Designing a minibinder against a DUF5675 protein

The target is a DUF5675 domain-containing protein from Gammaproteobacteria.

Target sequence: MLTLYRKYFPDRTESELTMPDGTKICFLERPDLNNIPFKSCIPEGVYIVDRDYTGQHQFYRLRDVEGRTDIEIHLANYVHQLAGCLAPCMKIVDGVGINSEAAMDILLEWFGDSSWILEITHELD

Starting binder: MDIVEVMMRAMASGPKSAEELQALYEKYFPKLEDEEDKKIVKYKFGEAIKAVAKGDPNFSLSRALQ

A model of the two together, with the target as the first chain:
Amino acid sequence: MLTLYRKYFPDRTESELTMPDGTKICFLERPDLNNIPFKSCIPEGVYIVDRDYTGQHQFYRLRDVEGRTDIEIHLANYVHQLAGCLAPCMKIVDGVGINSEAAMDILLEWFGDSSWILEITHELD
Amino acid sequence: MDIVEVMMRAMASGPKSAEELQALYEKYFPKLEDEEDKKIVKYKFGEAIKAVAKGDPNFSLSRALQ
């Protein structure tokens, strides 16, 4: 199980995931707007993540997200490109994700076609 | 109902041509007031219209929304 630690901002959410070897990648997400479809990041919790060969993006998909459908991990650099999905990136600068493709390649190298478990939580101040 | 939600659900409600997507966009876009809502919709509809116009066999309107 890997744990994604969120930091909440009014206009976005920035998150960090540490791989088993200590490699760190970021995630860009929408702001927390109480799980409003298409506008909010998804609720905190524990999710099963599957490799997804369907649809446009064909990377990873989260199972059983409360009140949402088709929540994916996919390539993106800007919050407005997301309607609830999570975008991996190597770095976030002024709310913009940098090099989403390289960050996705790290996930693909670690997990490939295997399902995995993702915990989403926040850091205590 | 939120206008972003109306537009996204309408786009995903079944197969659509690029012309149908453009018509749907033009019908509801003027009703949006929030600038972030405009950005989300403009991006998602723009990508959907381009993909449908190309005939991309891997494109799914319902999957592209998130």

Every structure and outcome here reflects how a prediction model sees the interface, and none is a laboratory measurement.

The first design changes binder lysine 39 to proline and asparagine 58 to arginine. The modelled interface deteriorates sharply, and the starting binder stays the running best. Binder Lys39 originally rests against target His80, while Asn58 only grazes the target; the variant cannot be placed reliably. Proline probably disrupts the third helix, though the two replacements cannot be judged apart.

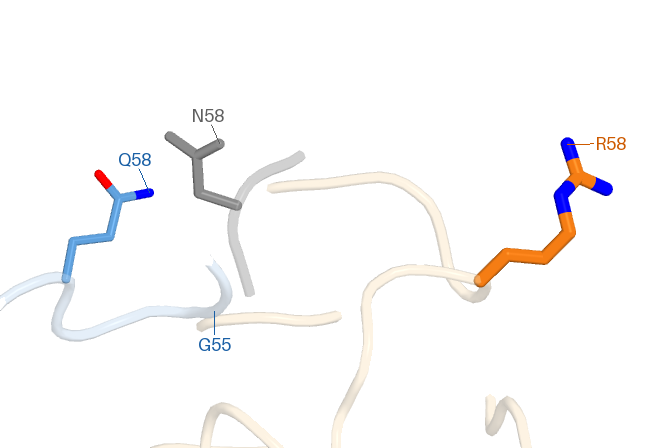
Asparagine 58 to arginine, overlaid on the earlier pose near target Gly55 and Gln58, with the old side chain gray, the new orange and target residues blue. These views use one predicted model apiece and draw its polar contacts as dashes; the text follows the consensus of the predictions, so the two can differ.

Changing binder isoleucine 40 to valine is predicted to stabilize the complex. In the third helix, Ile40 leans on target Arg30, whereas Val40 meets target His80. The smaller branched side chain may let the helix settle more comfortably. This becomes the running best.

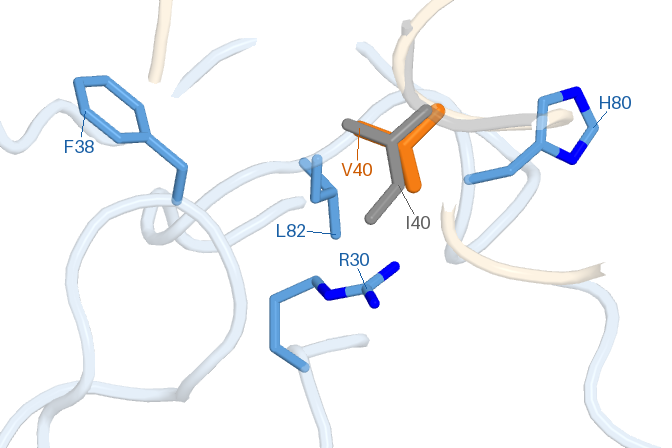
Isoleucine 40 to valine, with target Arg30, Phe38, His80 and Leu82.

Next comes asparagine 58 to glycine, in a binder loop. The design performs about level with the running best in silico and is not kept. A backbone hydrogen bond to target Gln56 gives way to glancing contact with target Gly55 and Gln56, suggesting that the bond contributes little.

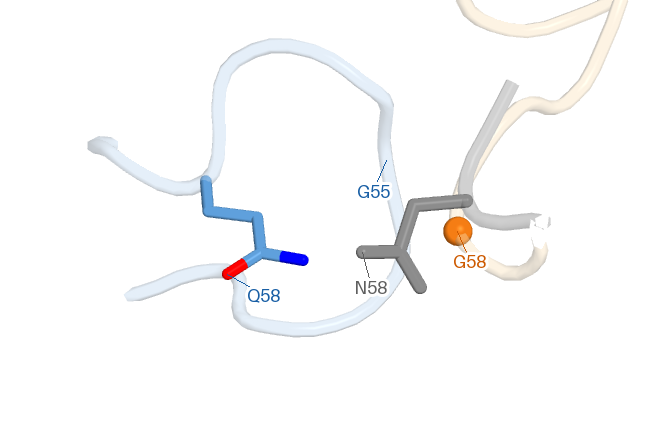
Asparagine 58 to glycine, with target Gly55 and Gln58.

At the same position, asparagine 58 to tyrosine leaves predicted stability essentially unchanged. The backbone bond to target Gln56 survives, and binder Gln66 gains a hydrogen bond to the backbone of target Thr69, but the aromatic ring finds no steady partner. Asn58 stays.

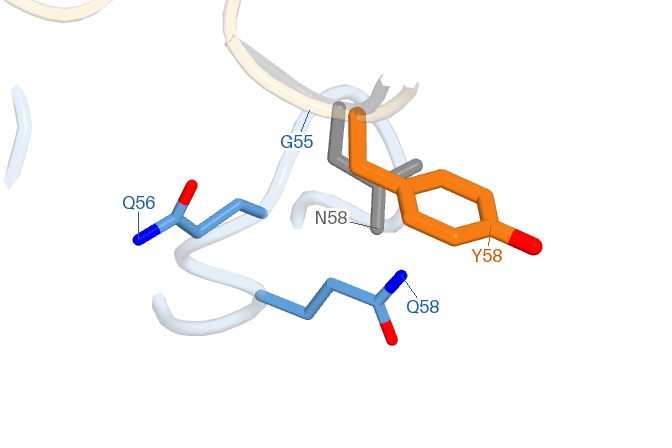
Asparagine 58 to tyrosine, with target Gly55, Gln56 and Gln58.

With binder lysine 39 changed to glycine, the design underperforms in silico and is dropped. Lysine's long side chain lies against target His80, which glycine hardly reaches. Both the lost packing and glycine's tendency to loosen a helix could contribute.

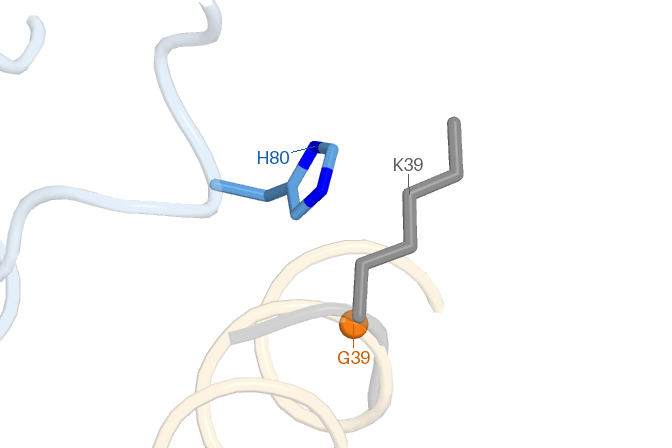
Binder lysine 39 to glycine, with target His80.

Glutamate 36 to glycine, also in the binder's third helix, makes no clear difference to predicted stability. Glu36 lies along target Arg30 and forms a salt bridge with it; Gly36 has no lasting contact. New contacts from binder Asp2 to target Lys39 and from binder Gln66 to target Thr69 may compensate. The running best keeps Glu36.

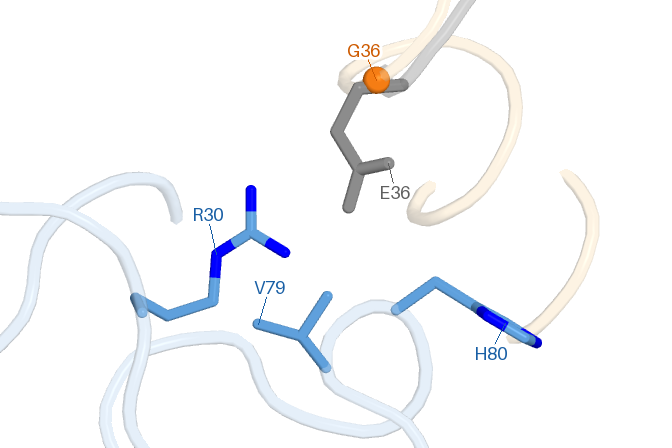
Glutamate 36 to glycine, with target Arg30, Val79 and His80.

At the binder's C-terminus, glutamine 66 to glutamate roughly matches the running best in silico. Both residues nestle against target Phe38, Asp70 and Ile71 and make backbone hydrogen bonds with target Ala83, Gly84 and Cys85. Glutamate adds a salt bridge to target Arg68, but binder Arg63 loses one to target Glu72, so gains and losses may cancel. Gln66 is retained.

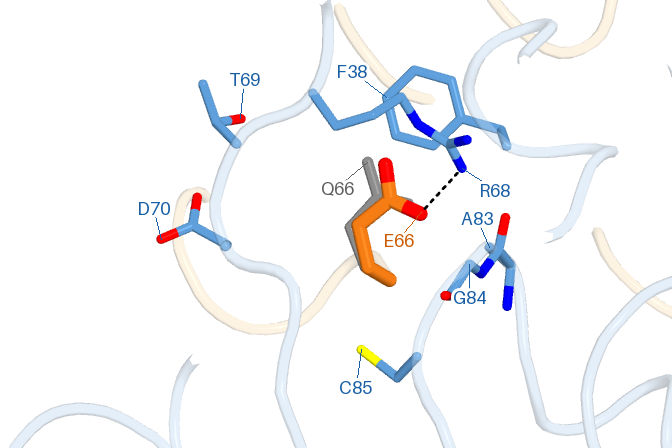
Glutamine 66 to glutamate, with target Phe38, Arg68, Asp70 and Ala83 through Cys85.

Binder asparagine 58 to alanine is also computed to be about neutral and is not adopted. The backbone bond to target Gln56 disappears, and alanine merely brushes target Gly55. Since glycine, tyrosine and alanine fare alike, this side chain appears to matter little.

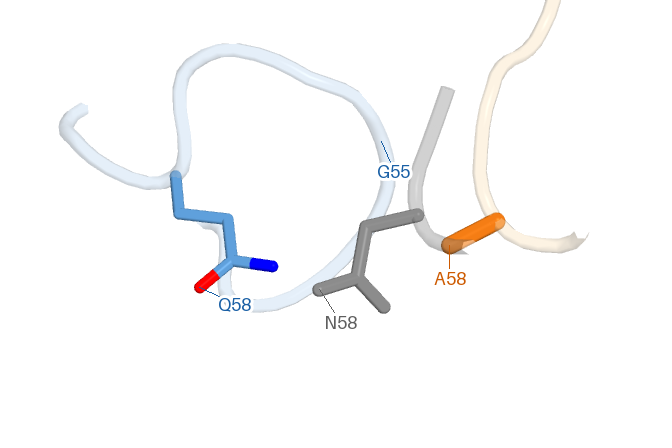
Asparagine 58 to alanine, with target Gly55 and Gln58.

The next design pairs binder arginine 9 to glutamine with glutamate 36 to leucine. The modelled interface deteriorates, and both are discarded. Position 9 touches target Phe38 either way. Leu36 spreads across target Arg30, Val79 and His80 but cannot form the salt bridge to Arg30, which binder Asp37 picks up. Hydrophobic contact may be a poor substitute for charge here, but glycine was tolerated, and the cost could equally come from Gln9.

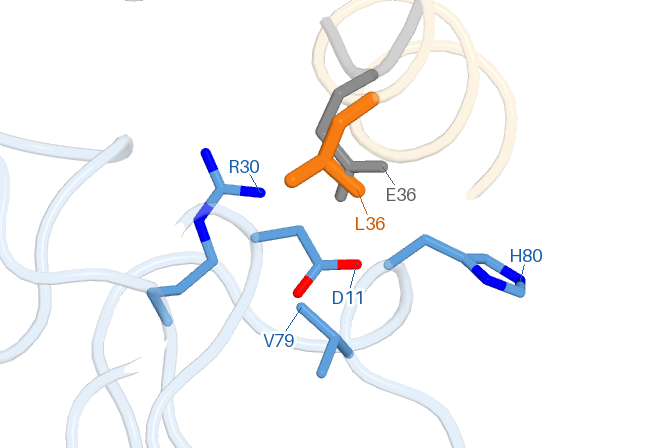
Glutamate 36 to leucine, with target Asp11, Arg30, Val79 and His80.

Another pair, binder aspartate 2 to tryptophan and tyrosine 43 to tryptophan, outperforms the running best in silico, and both are carried forward. Position 2 trades a salt bridge with target Lys39 for packing against that lysine and target Ile36. Trp43 sits on target His80 and Gln81 as tyrosine did, perhaps covering them better with its larger ring system. This design alone cannot show which replacement helps.

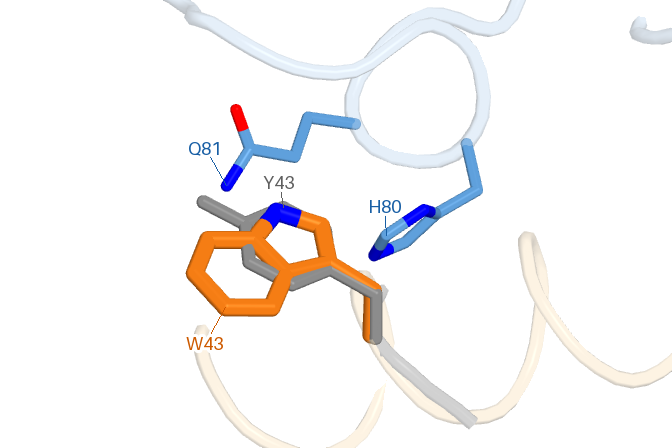
Tyrosine 43 to tryptophan, with target His80 and Gln81.

On changing methionine 11 to glutamine in the binder's first helix, the modelled interface improves, giving a new running best. Met11 has no steady partner and Gln11 only skims target Phe38, so the benefit is probably indirect. Binder Ile3 now meets target Phe38 and Lys39, and binder Met7 also reaches Phe38. Meanwhile binder Trp2 and Val4 stop packing on target Lys39, and binder Glu5 leaves target Pro37. The helix seems to shift, presenting different hydrophobic residues to the aromatic ring.

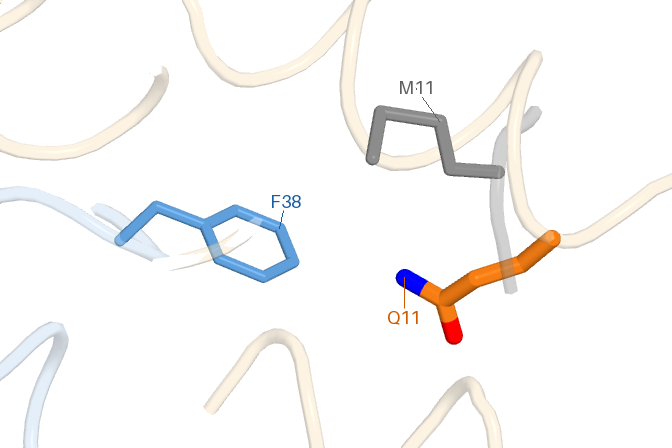
Methionine 11 to glutamine, with target Phe38.

Shortening binder glutamate 36 to aspartate is predicted to destabilize the complex, so Glu36 stays. The salt bridge with target Arg30 persists, but the packing against it is lost. Glycine gave up both without penalty in an earlier background, so lost packing is an incomplete explanation; the shorter acid may hold Arg30 in a less favorable geometry.

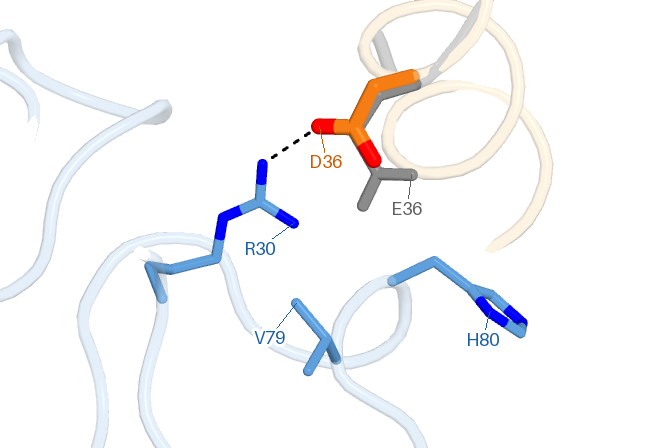
Glutamate 36 to aspartate, with target Arg30, Val79 and His80.

Binder tryptophan 2 to aspartate restores the starting residue. This design outperforms the running best in silico and takes its place. By now Trp2 only grazes target Ile36 and Lys39, and Asp2 makes no steady contact, so the contacts do not explain the gain. Aspartate may simply suit an exposed spot just ahead of a helix. The result hints that Trp43 drove the earlier paired improvement, although the surroundings of position 2 have since changed.

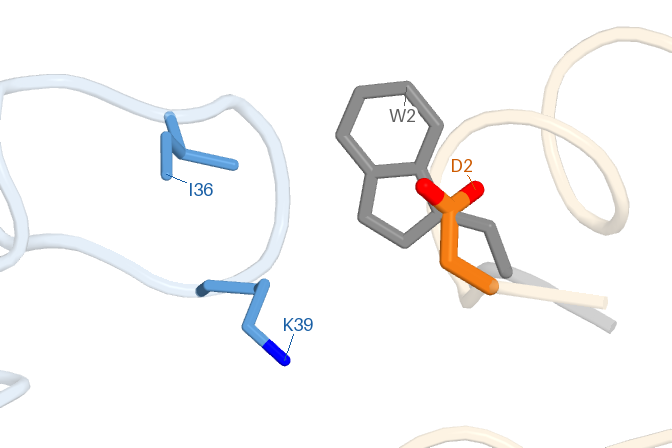
Tryptophan 2 to aspartate, with target Ile36 and Lys39.

Changing binder lysine 44 to proline is predicted to destabilize the complex severely, and the design is set aside. Lys44 donates a hydrogen bond to the backbone of target Gln81 and rests on target Leu82; with proline, no dependable binding arrangement emerges. Proline cannot donate that bond and probably distorts the third helix, which carries much of the interface.

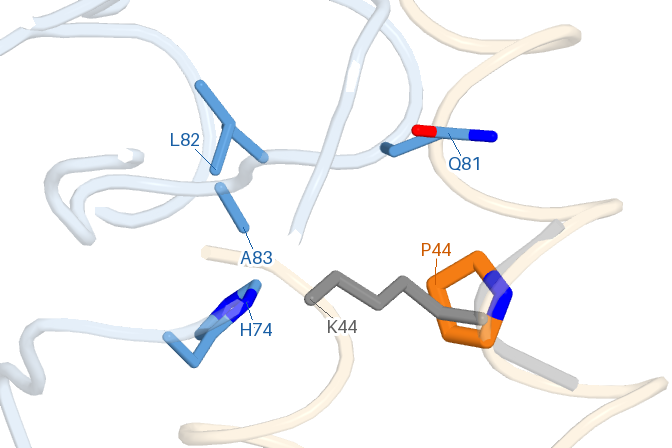
Lysine 44 to proline, overlaid on the earlier pose, with target His74, Gln81, Leu82 and Ala83.

With arginine 63 changed to leucine in the binder's fourth helix, the modelled interface deteriorates. Arg63 forms salt bridges with target Asp52 and Asp70 and hydrogen bonds with target Thr54, while Leu63 holds no steady contact. That polar network apparently outweighs any repulsion from nearby target Arg61. Arginine is kept.

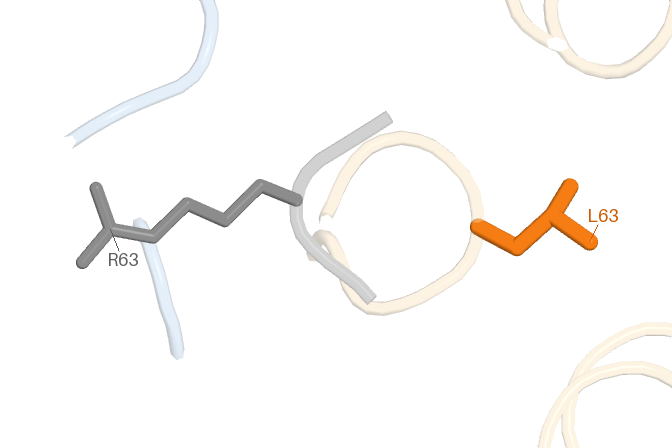
Arginine 63 to leucine, with the old binder overlaid on the new pose and no target residue near enough to draw.

Binder glutamine 66 to lysine underperforms in silico and is not kept. Both side chains contact target Asp70, but the backbone hydrogen bond with target Ala83 is exchanged for a bond to the backbone of target Thr69. The longer, positive side chain forms no salt bridge and may draw the terminus out of position.

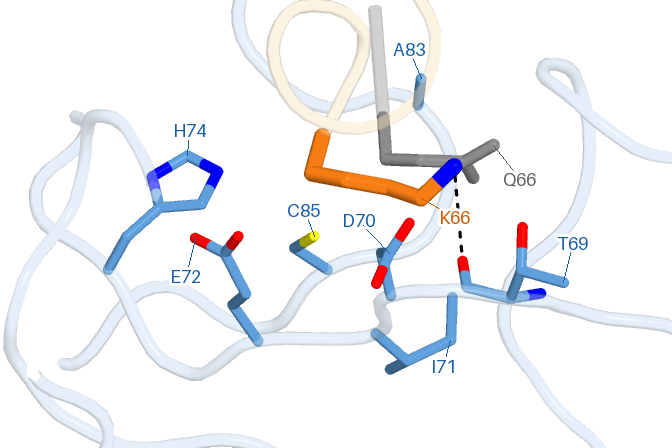
Glutamine 66 to lysine, with target Thr69, Asp70, Glu72 and Ala83 among the residues drawn.

The best design overall carries methionine 11 to glutamine, isoleucine 40 to valine and tyrosine 43 to tryptophan. It far outperforms the starting binder in silico, and its interface is predicted with confidence.

Final binder: MDIVEVMMRAQASGPKSAEELQALYEKYFPKLEDEEDKKVVKWKFGEAIKAVAKGDPNFSLSRALQ

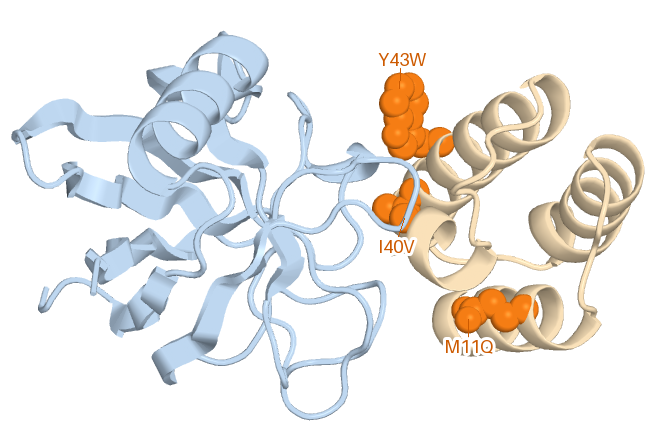
The final complex, with the target pale blue, the binder pale orange and side chains that differ from the start as orange spheres.

The predictions favor an intact third helix laid against target His80, Gln81 and Leu82. On the binder, that means a long side chain such as lysine at 39, compact valine at 40, a large aromatic at 43, probably tryptophan, and lysine at 44 to reach the target backbone. Binder Glu36 and Asp37 pair with target Arg30 and Lys39, though position 36 tolerated glycine in an earlier background.

Elsewhere, the models favor hydrophobic binder Ile3 and Met7 against target Phe38, with glutamine at 11 and, in that setting, aspartate over tryptophan at 2. Binder Arg63 supplies the reach and positive charge for target Asp52 and Asp70. Glutamine or glutamate suits binder position 66, and position 58 is permissive. The predictions argue against proline in the third helix, glycine at 39, aspartate at 36, leucine at 63 and lysine at 66.